Biochemist: The target is a DUF192 domain-containing protein from the Parcubacteria group, with this sequence: MKKILFLILLMSLTACTTADKNFVDINNKRIQVEVVDTAEAQYRGLSNRENLCQDCGMLFVFGDKQMRTFVMRDMKFSLDIIWIDEDKIIKIDKSLLPEGPDPINKYSSKEPVDYVLEVEAGFADKNNIKIGDEVNF

The starting binder is a nanobody, numbered sequentially along its chain: QVQLVESGGGLVQAGGSLRLSCAASGSNFILATMGWYRQAPGKQRELVATINGARRTNYADSVKGRFTISRDNAKNTVYLQMNSLKPEDTAVYYCRHSYKVNGETYDYWGQGTQVTVSS

Co-folded model of the target and the binder:
């Protein structure tokens, strides 16, 4: 019985480890992304997380293009916010400071967007990511 | 690598319906543009429908109103619901996974599934 259970668990682990990663490329830099496409996941965002892994981010996927407003609710680290219209970066807000449960600072796309990428603060500068750059996916 | 396996093809009478499925494995399913293409004997492969990561769709004029593309990201599966089928819909149907890396598009194709619509 124990040997059969171990074999089943091993086969399950190998099936799951390589198939489901998501990434985008900007300026030849690969960014592994956690994709959030539900209202609940988008509201939560990166709140209460200690950090992001190296070259990691969160990609917000919206079904429509709208002007969007983000806040730094319950954040523990600073972010860069990269605003994306289809495949083009149209705005970057850099080094946004953490806020608590009732944030007062609001950051707007100023234009309609369908994707937003959050990365650790300084990422855009480190990788020479600029407005007008293409997001590859 | 991405692997695509189509299913759901077969023989159907005109006016009937079929649902094709494409099971995908590998990276980037959620963000990839998925699509269905078809190739009839002696003809070039042609677009049928696409759906991107934001669920925006595009259809060939010949299938608008009759075919519906959808995706289930939890199952890594793309569907093509084909209604009001016509003999001219007879073809091999291929699933496509399209993803851009560093300005270049990389395409993966399934093996194809035969759809035959009899009059």
């Amino acid at each position: 019985m124990k040997k059969i259970l171990f074999l089943i668990l091993l086969m399950s682990l190998t099936a799951c480890t390589t198939a489901d990663k998501n990434f985008v490329d900007i300026n030849n830099k690969r960014i592994q992304v956690e994709v959030v496409d539900t209202a609940e996941a988008q509201y939560r965002g990166l709140s209460n997380r200690e950090n992001l892994c190296q070259d990691c981010g969160m990609l917000f996927v919206f079904g429509d293009k709208q002007m969007r407003t983000f806040v730094m609710r319950d954040m523990k680290f600073s972010l860069d916010i990269i605003w994306i219209d289809e495949d083009k970066i149209i705005k970057i807000d850099k080094s946004l400071l953490p806020e608590g449960p009732d944030p007062i600072n609001k950051y707007s796309s100023k234009e309609p967007v369908d994707y937003v990428l959050e990365v650790e603060a300084g990422f855009a500068d480190k990788n020479n990511i600029k407005i007008g750059d293409e997001v590859n996916f | 690598q991405v692997q695509l396996v189509e299913s759901g093809g077969g023989l159907v009478q005109a006016g009937g319906s079929l649902r094709l499925s494409c099971a995908a494995s590998g990276s980037n399913f959620i963000l990839a543009t998925m699509g269905w293409y078809r190739q009839a004997p002696g003809k070039q492969r042609e677009l049928v429908a696409t759906i991107n990561g934001a669920r925006r769709t595009n259809y060939a004029d010949s299938v608008k109103g009759r075919f519906t593309i959808s995706r289930d990201n939890a199952k890594n599966t793309v569907y093509l619901q084909m209604n009001s089928l016509k003999p001219e819909d007879t073809a091999v149907y291929y699933c496509r996974h399209s993803y851009k890396v560093n300005g270049e598009t990389y395409d993966y194709w399934g093996q194809g599934t035969q759809v035959t619509v009899s009059s």

How does it sit?

Structural biologist: All structures and outcomes here are computed, with none measured experimentally. In CDR1, Asn28 hydrogen-bonds to the backbone of target Lys21 and Phe23, while Ile30 and Leu31 cover a hydrophobic patch of target Val35, Leu59 and Phe137. Arg56 in CDR2 forms a salt bridge with target Asp114, and CDR3 lies along target Asn136 and Phe137. Each step is compared with the reference, the best design so far.

Biochemist: The first mutation is A54N. This CDR2 alanine grazes target Val61, Phe62, Gly63 and Tyr115. What happens?

Structural biologist: Computed binding goes down sharply, and the nanobody cannot be placed reliably. A larger, polar amide may fit poorly against that mostly nonpolar surface.

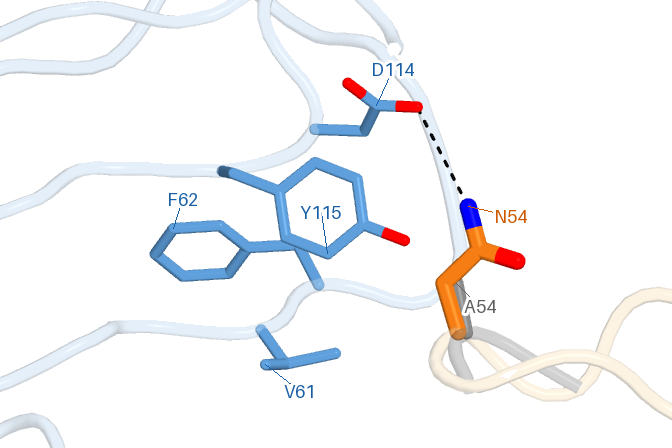
A54N is shown near target Val61, Phe62 and Tyr115, with the old side chain gray, the new one orange and target residues blue. Here and below, any dashes link polar atoms that lie close in one sampled model; only those that persist from model to model count as bonds in the text.

Biochemist: What about R56L, at the arginine paired with target Asp114?

Structural biologist: It ranks far worse, with no dependable pose. Leucine cannot form the salt bridge, which probably helps anchor CDR2.

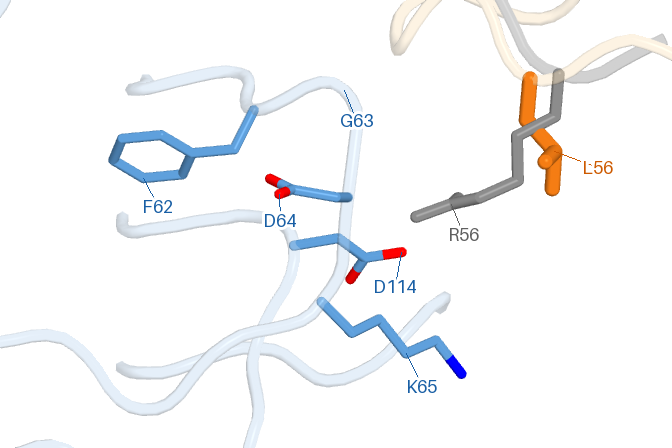
R56L is shown with target Asp64, Lys65 and Asp114.

Biochemist: In CDR3, Val101 brushes target Phe23, Asp25, Arg30 and Asn136. How does V101T do?

Structural biologist: Predicted affinity decreases greatly, and the binding mode becomes uncertain. Threonine is about valine's size, so the added polarity may be responsible, though such light contacts hardly explain so large a loss.

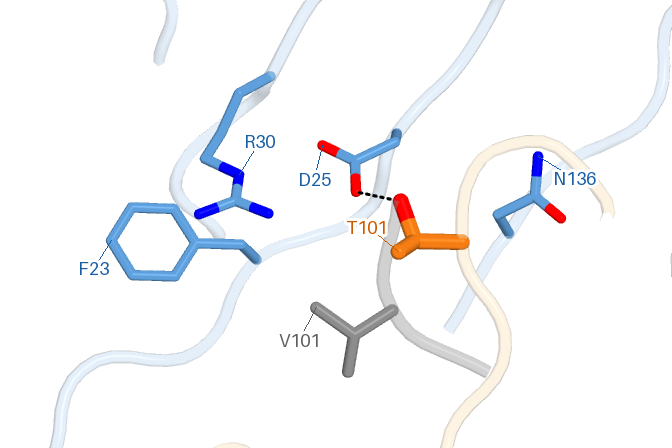
V101T appears among target Phe23, Asp25, Arg30 and Asn136.

Biochemist: I30Y/A54M changes the isoleucine against target Val35 and the alanine near target Val61 and Tyr115. What follows?

Structural biologist: The pair scores far below the reference and yields no trustworthy complex. Either larger side chain could crowd the interface, but their effects cannot be separated.

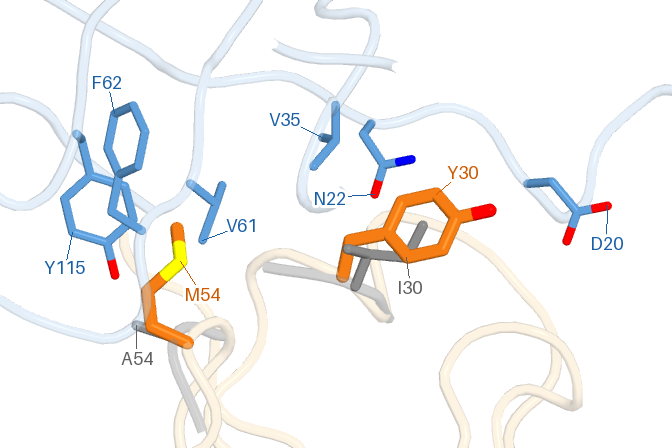
I30Y/A54M is laid onto the earlier design's pose, beside target Asn22, Val35, Val61 and Tyr115.

Biochemist: And N28Q/N58K? Binder Asn28 meets target Lys21 and Phe23, while Asn58 in CDR2 has no lasting target contact.

Structural biologist: This comes out ahead in the prediction and becomes the reference. Gln28 keeps the hydrogen bonds but stops resting on Phe23, and Lys58 finds no steady partner. Binder Leu31, Ala54 and Arg56 gain packing against target Asn22, Tyr115 and Lys65, respectively, while binder Tyr99 loosens its hold on target Phe23 and Phe137. The interface may settle differently, but neither mutation can be credited alone.

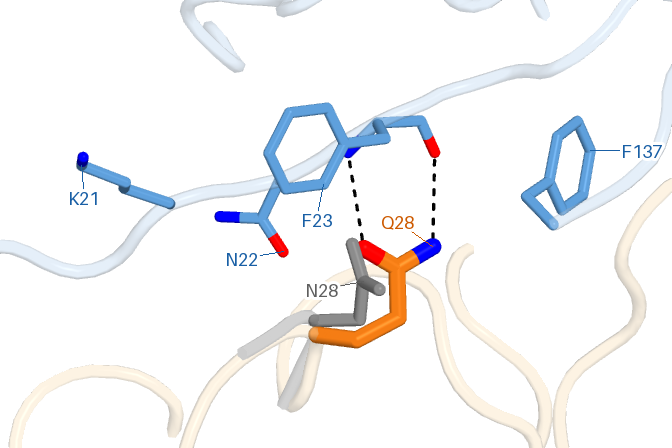
N28Q is shown beside target Lys21, Asn22 and Phe23.

Biochemist: Binder Leu31 now nestles among target Asn22, Val35, Leu59 and Phe137, and binder Tyr99 just reaches that phenylalanine. What does L31F/Y99R do?

Structural biologist: Computed binding goes down steeply. Phe31 retains only Leu59 and Phe137, and Arg99 hydrogen-bonds to the Phe137 backbone. Framework Asn73 gains a bond to target Asp37, but the losses include the salt bridge to target Asp114 and the backbone bond to target Lys21. The rigid ring may fit the patch poorly, though the arginine could contribute too.

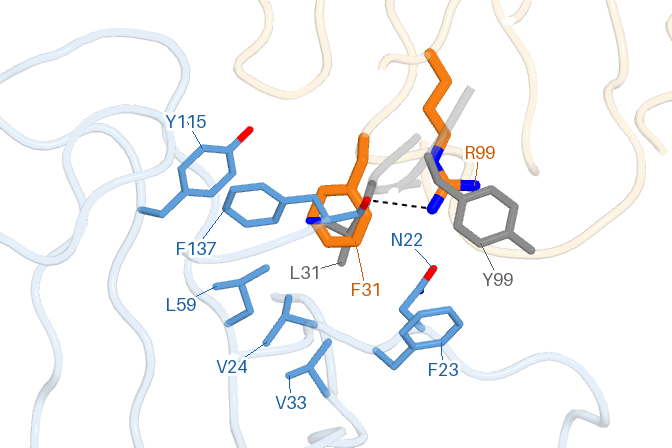
L31F/Y99R is shown with target Asn22, Phe23, Leu59 and Phe137.

Biochemist: L31N/V101P alters that same leucine and the valine now resting against target Arg30. How does it rank?

Structural biologist: It ranks far worse, without a reliable placement. Asparagine would bring a polar group onto the hydrophobic patch, and proline could distort CDR3. Either might be enough.

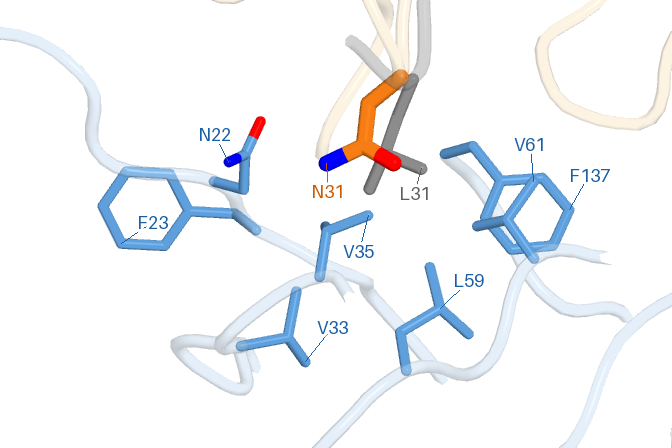
L31N appears near target Val35, Leu59 and Phe137.

Biochemist: Gly53 in CDR2 makes only glancing contact with target Val61 and Tyr115. What about G53S?

Structural biologist: Predicted affinity increases, and the mutation is carried forward. Ser53 hydrogen-bonds to Tyr115, so a small polar side chain seems well matched here. That apparently outweighs losing the backbone bond to target Lys21 and some packing by binder Leu31 and Ala54.

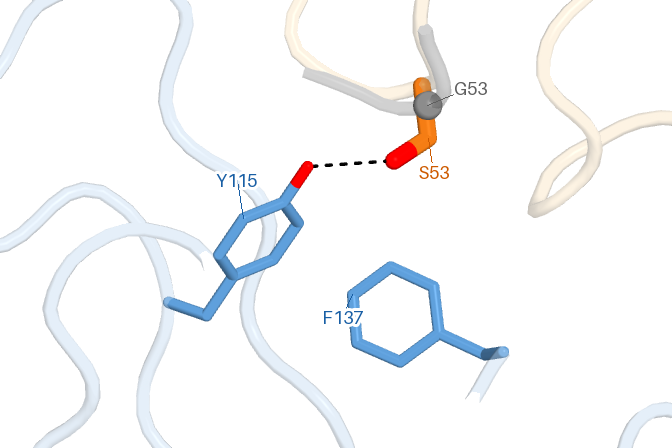
G53S is shown with target Tyr115 and Phe137.

Biochemist: Next is V101I/N102I. Binder Val101 skims target Asp25, Arg30 and Asn136, while binder Asn102 hydrogen-bonds to the side chain and backbone of the target's Asn28.

Structural biologist: That comes out far behind in the prediction. Ile101 leans on target Phe23, and Ile102 moves to Asp25 and Arg30. The bonds to target Asn28 disappear, as does binder Gly103's backbone bond to Asn136. The new contacts probably cannot replace that polar network.

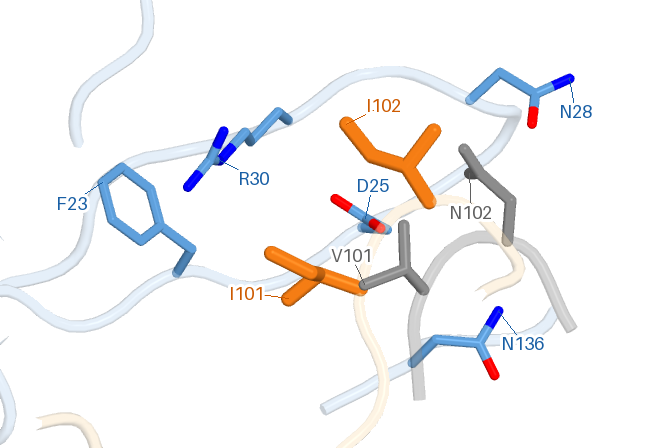
V101I/N102I is shown among target Phe23, Asp25, Asn28 and Arg30.

Biochemist: How about N52Y/R56M? Binder Asn52 lightly touches target Tyr115, and binder Arg56 pairs with target Asp114 while lying near the like charge of target Lys65.

Structural biologist: It scores far below the reference, and no convincing pose emerges. As with R56L, losing the salt bridge is a plausible cause, whatever repulsion is relieved. The bulky tyrosine may also interfere.

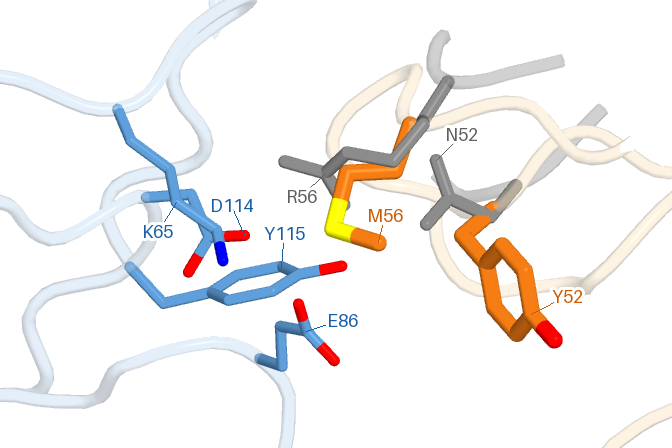
N52Y/R56M appears beside target Lys65, Asp114 and Tyr115.

Biochemist: I30L/S53I replaces the isoleucine on target Val35 and the serine bonded to target Tyr115. Where does that land?

Structural biologist: It ranks worse. Leu30 keeps Val35 and adds packing and a backbone bond with target Asn22, while Ile53 lies against target Val61 and Tyr115. The backbone bond to target Lys21 returns, but the serine's hydrogen bond is gone, along with binder Lys100's backbone bond to target Phe137. Those losses may outweigh the extra packing.

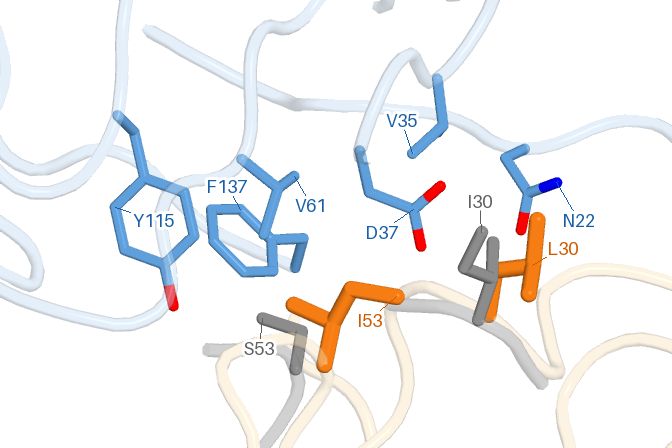
I30L/S53I is shown with target Asn22, Val35, Val61 and Tyr115.

Biochemist: I30M/M34L changes that isoleucine on target Val35 again, plus a CDR1 methionine with no persistent target contact. What happens?

Structural biologist: Computed binding goes up, making this the reference. Met30 spans target Val35 and Asn22, and its backbone bonds to the latter. Binder Gln28 regains its bond to target Lys21 and settles against target Phe23, and binder Leu31 touches Asn22 again. Flexible methionine may suit the patch's edge, although Leu34, still without a target partner, could help by adjusting the loop.

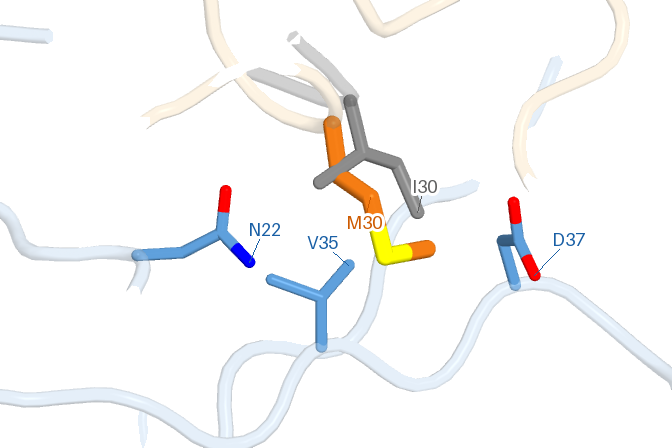
I30M is shown near target Asn22, Val35 and Asp37.

Biochemist: What does N102Q do to the asparagine that touches and hydrogen-bonds to target Asn28?

Structural biologist: Predicted affinity decreases. Gln102 still touches that residue but loses the hydrogen bond, suggesting that the extra methylene puts the amide out of position.

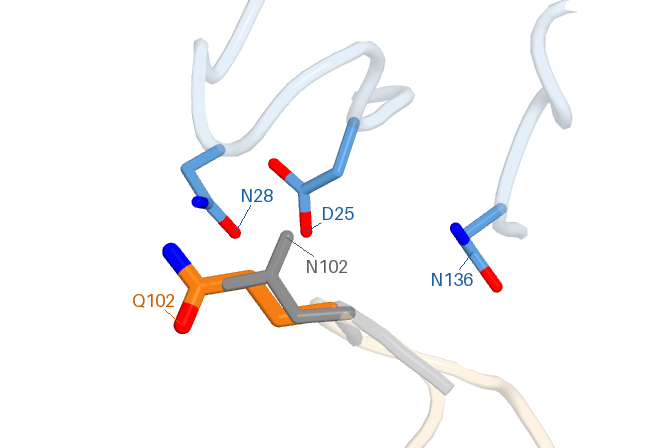
N102Q appears with target Asp25, Asn28 and Asn136.

Biochemist: And Y99R alone, where the tyrosine now lies against target Phe23?

Structural biologist: It scores below the reference. Arg99 bonds to the backbones of target Phe23 and Phe137, and binder Lys100 gains a salt bridge to target Glu134. However, CDR1 loses its backbone bonds to target Lys21 and Asn22, and binder Arg56 nears the positive target Lys65. The local gains seem to cost more elsewhere.

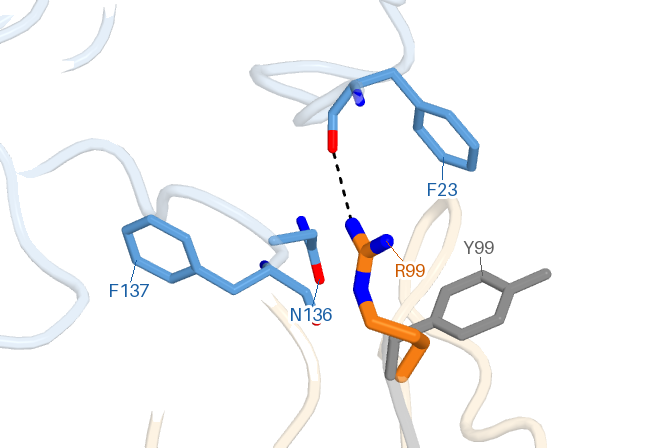
Y99R is shown beside target Phe23, Asn136 and Phe137.

Biochemist: M30Q/N102L replaces the methionine on target Asn22 and Val35 and the asparagine bonded to target Asn28. How does it fare?

Structural biologist: It comes out far behind in the prediction. Gln30 keeps methionine's contacts and adds a hydrogen bond to Asn22, but Leu102 merely rests against target Asn28. Binder Tyr99, Gly103 and Asn73 also lose contacts with target Phe23, Asn136 and Asp37, respectively. Given N102Q, losing Asn102 probably contributes.

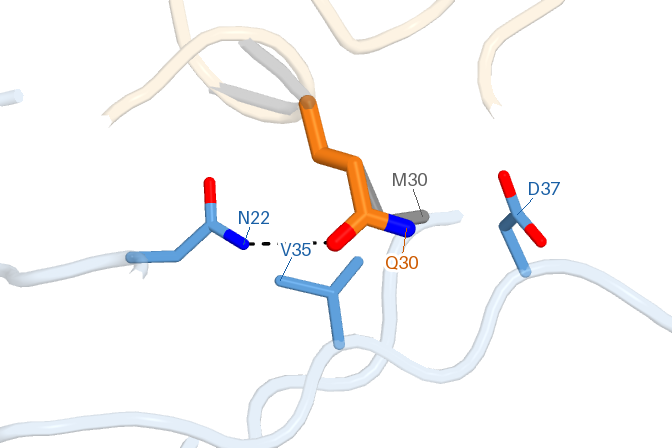
M30Q is shown with target Asn22, Val35 and Asp37.

Biochemist: Which design is best overall?

Structural biologist: The one carrying N28Q/I30M/M34L/G53S/N58K, which ranks far better than the start and has a confidently predicted interface. Its sequence is: QVQLVESGGGLVQAGGSLRLSCAASGSQFMLATLGWYRQAPGKQRELVATINSARRTKYADSVKGRFTISRDNAKNTVYLQMNSLKPEDTAVYYCRHSYKVNGETYDYWGQGTQVTVSS

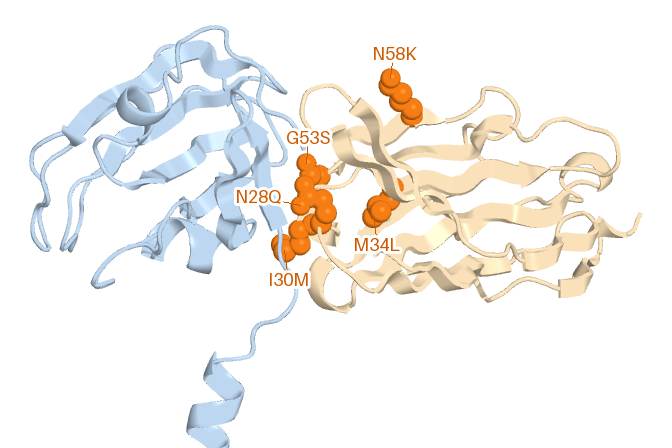
The whole final complex shows the target in pale blue, the binder in pale orange and side chains that differ from the start as orange spheres.

Biochemist: So what does this target want from a binder?

Structural biologist: In CDR1, the predictions favor nonaromatic hydrophobic side chains: Leu31 on target Val35, Leu59 and Phe137, with Met30 beside it and Gln28 bonding to the target backbone. Met30 and Gln28 each arrived with another mutation, so their individual value is uncertain.

In CDR2, they favor a small alanine at 54, a serine at 53 to bond with target Tyr115, and a positive Arg56 facing target Asp114. Binder Arg55 and Asn73 also engage target Asp37, and framework Asn76 bonds to target Asp20. In CDR3, they favor aromatic Tyr99 against target Phe23, nonpolar Val101, and the short amide of Asn102 at target Asn28, with binder Lys100 and Gly103 holding target Asn136.

They disfavor removing the charge at binder position 56, putting arginine at 99, or giving up the hydrogen bond at 102. Aromatic rings at 30 or 31 and a polar residue at 31 also look unfavorable, though these appear only in paired mutations.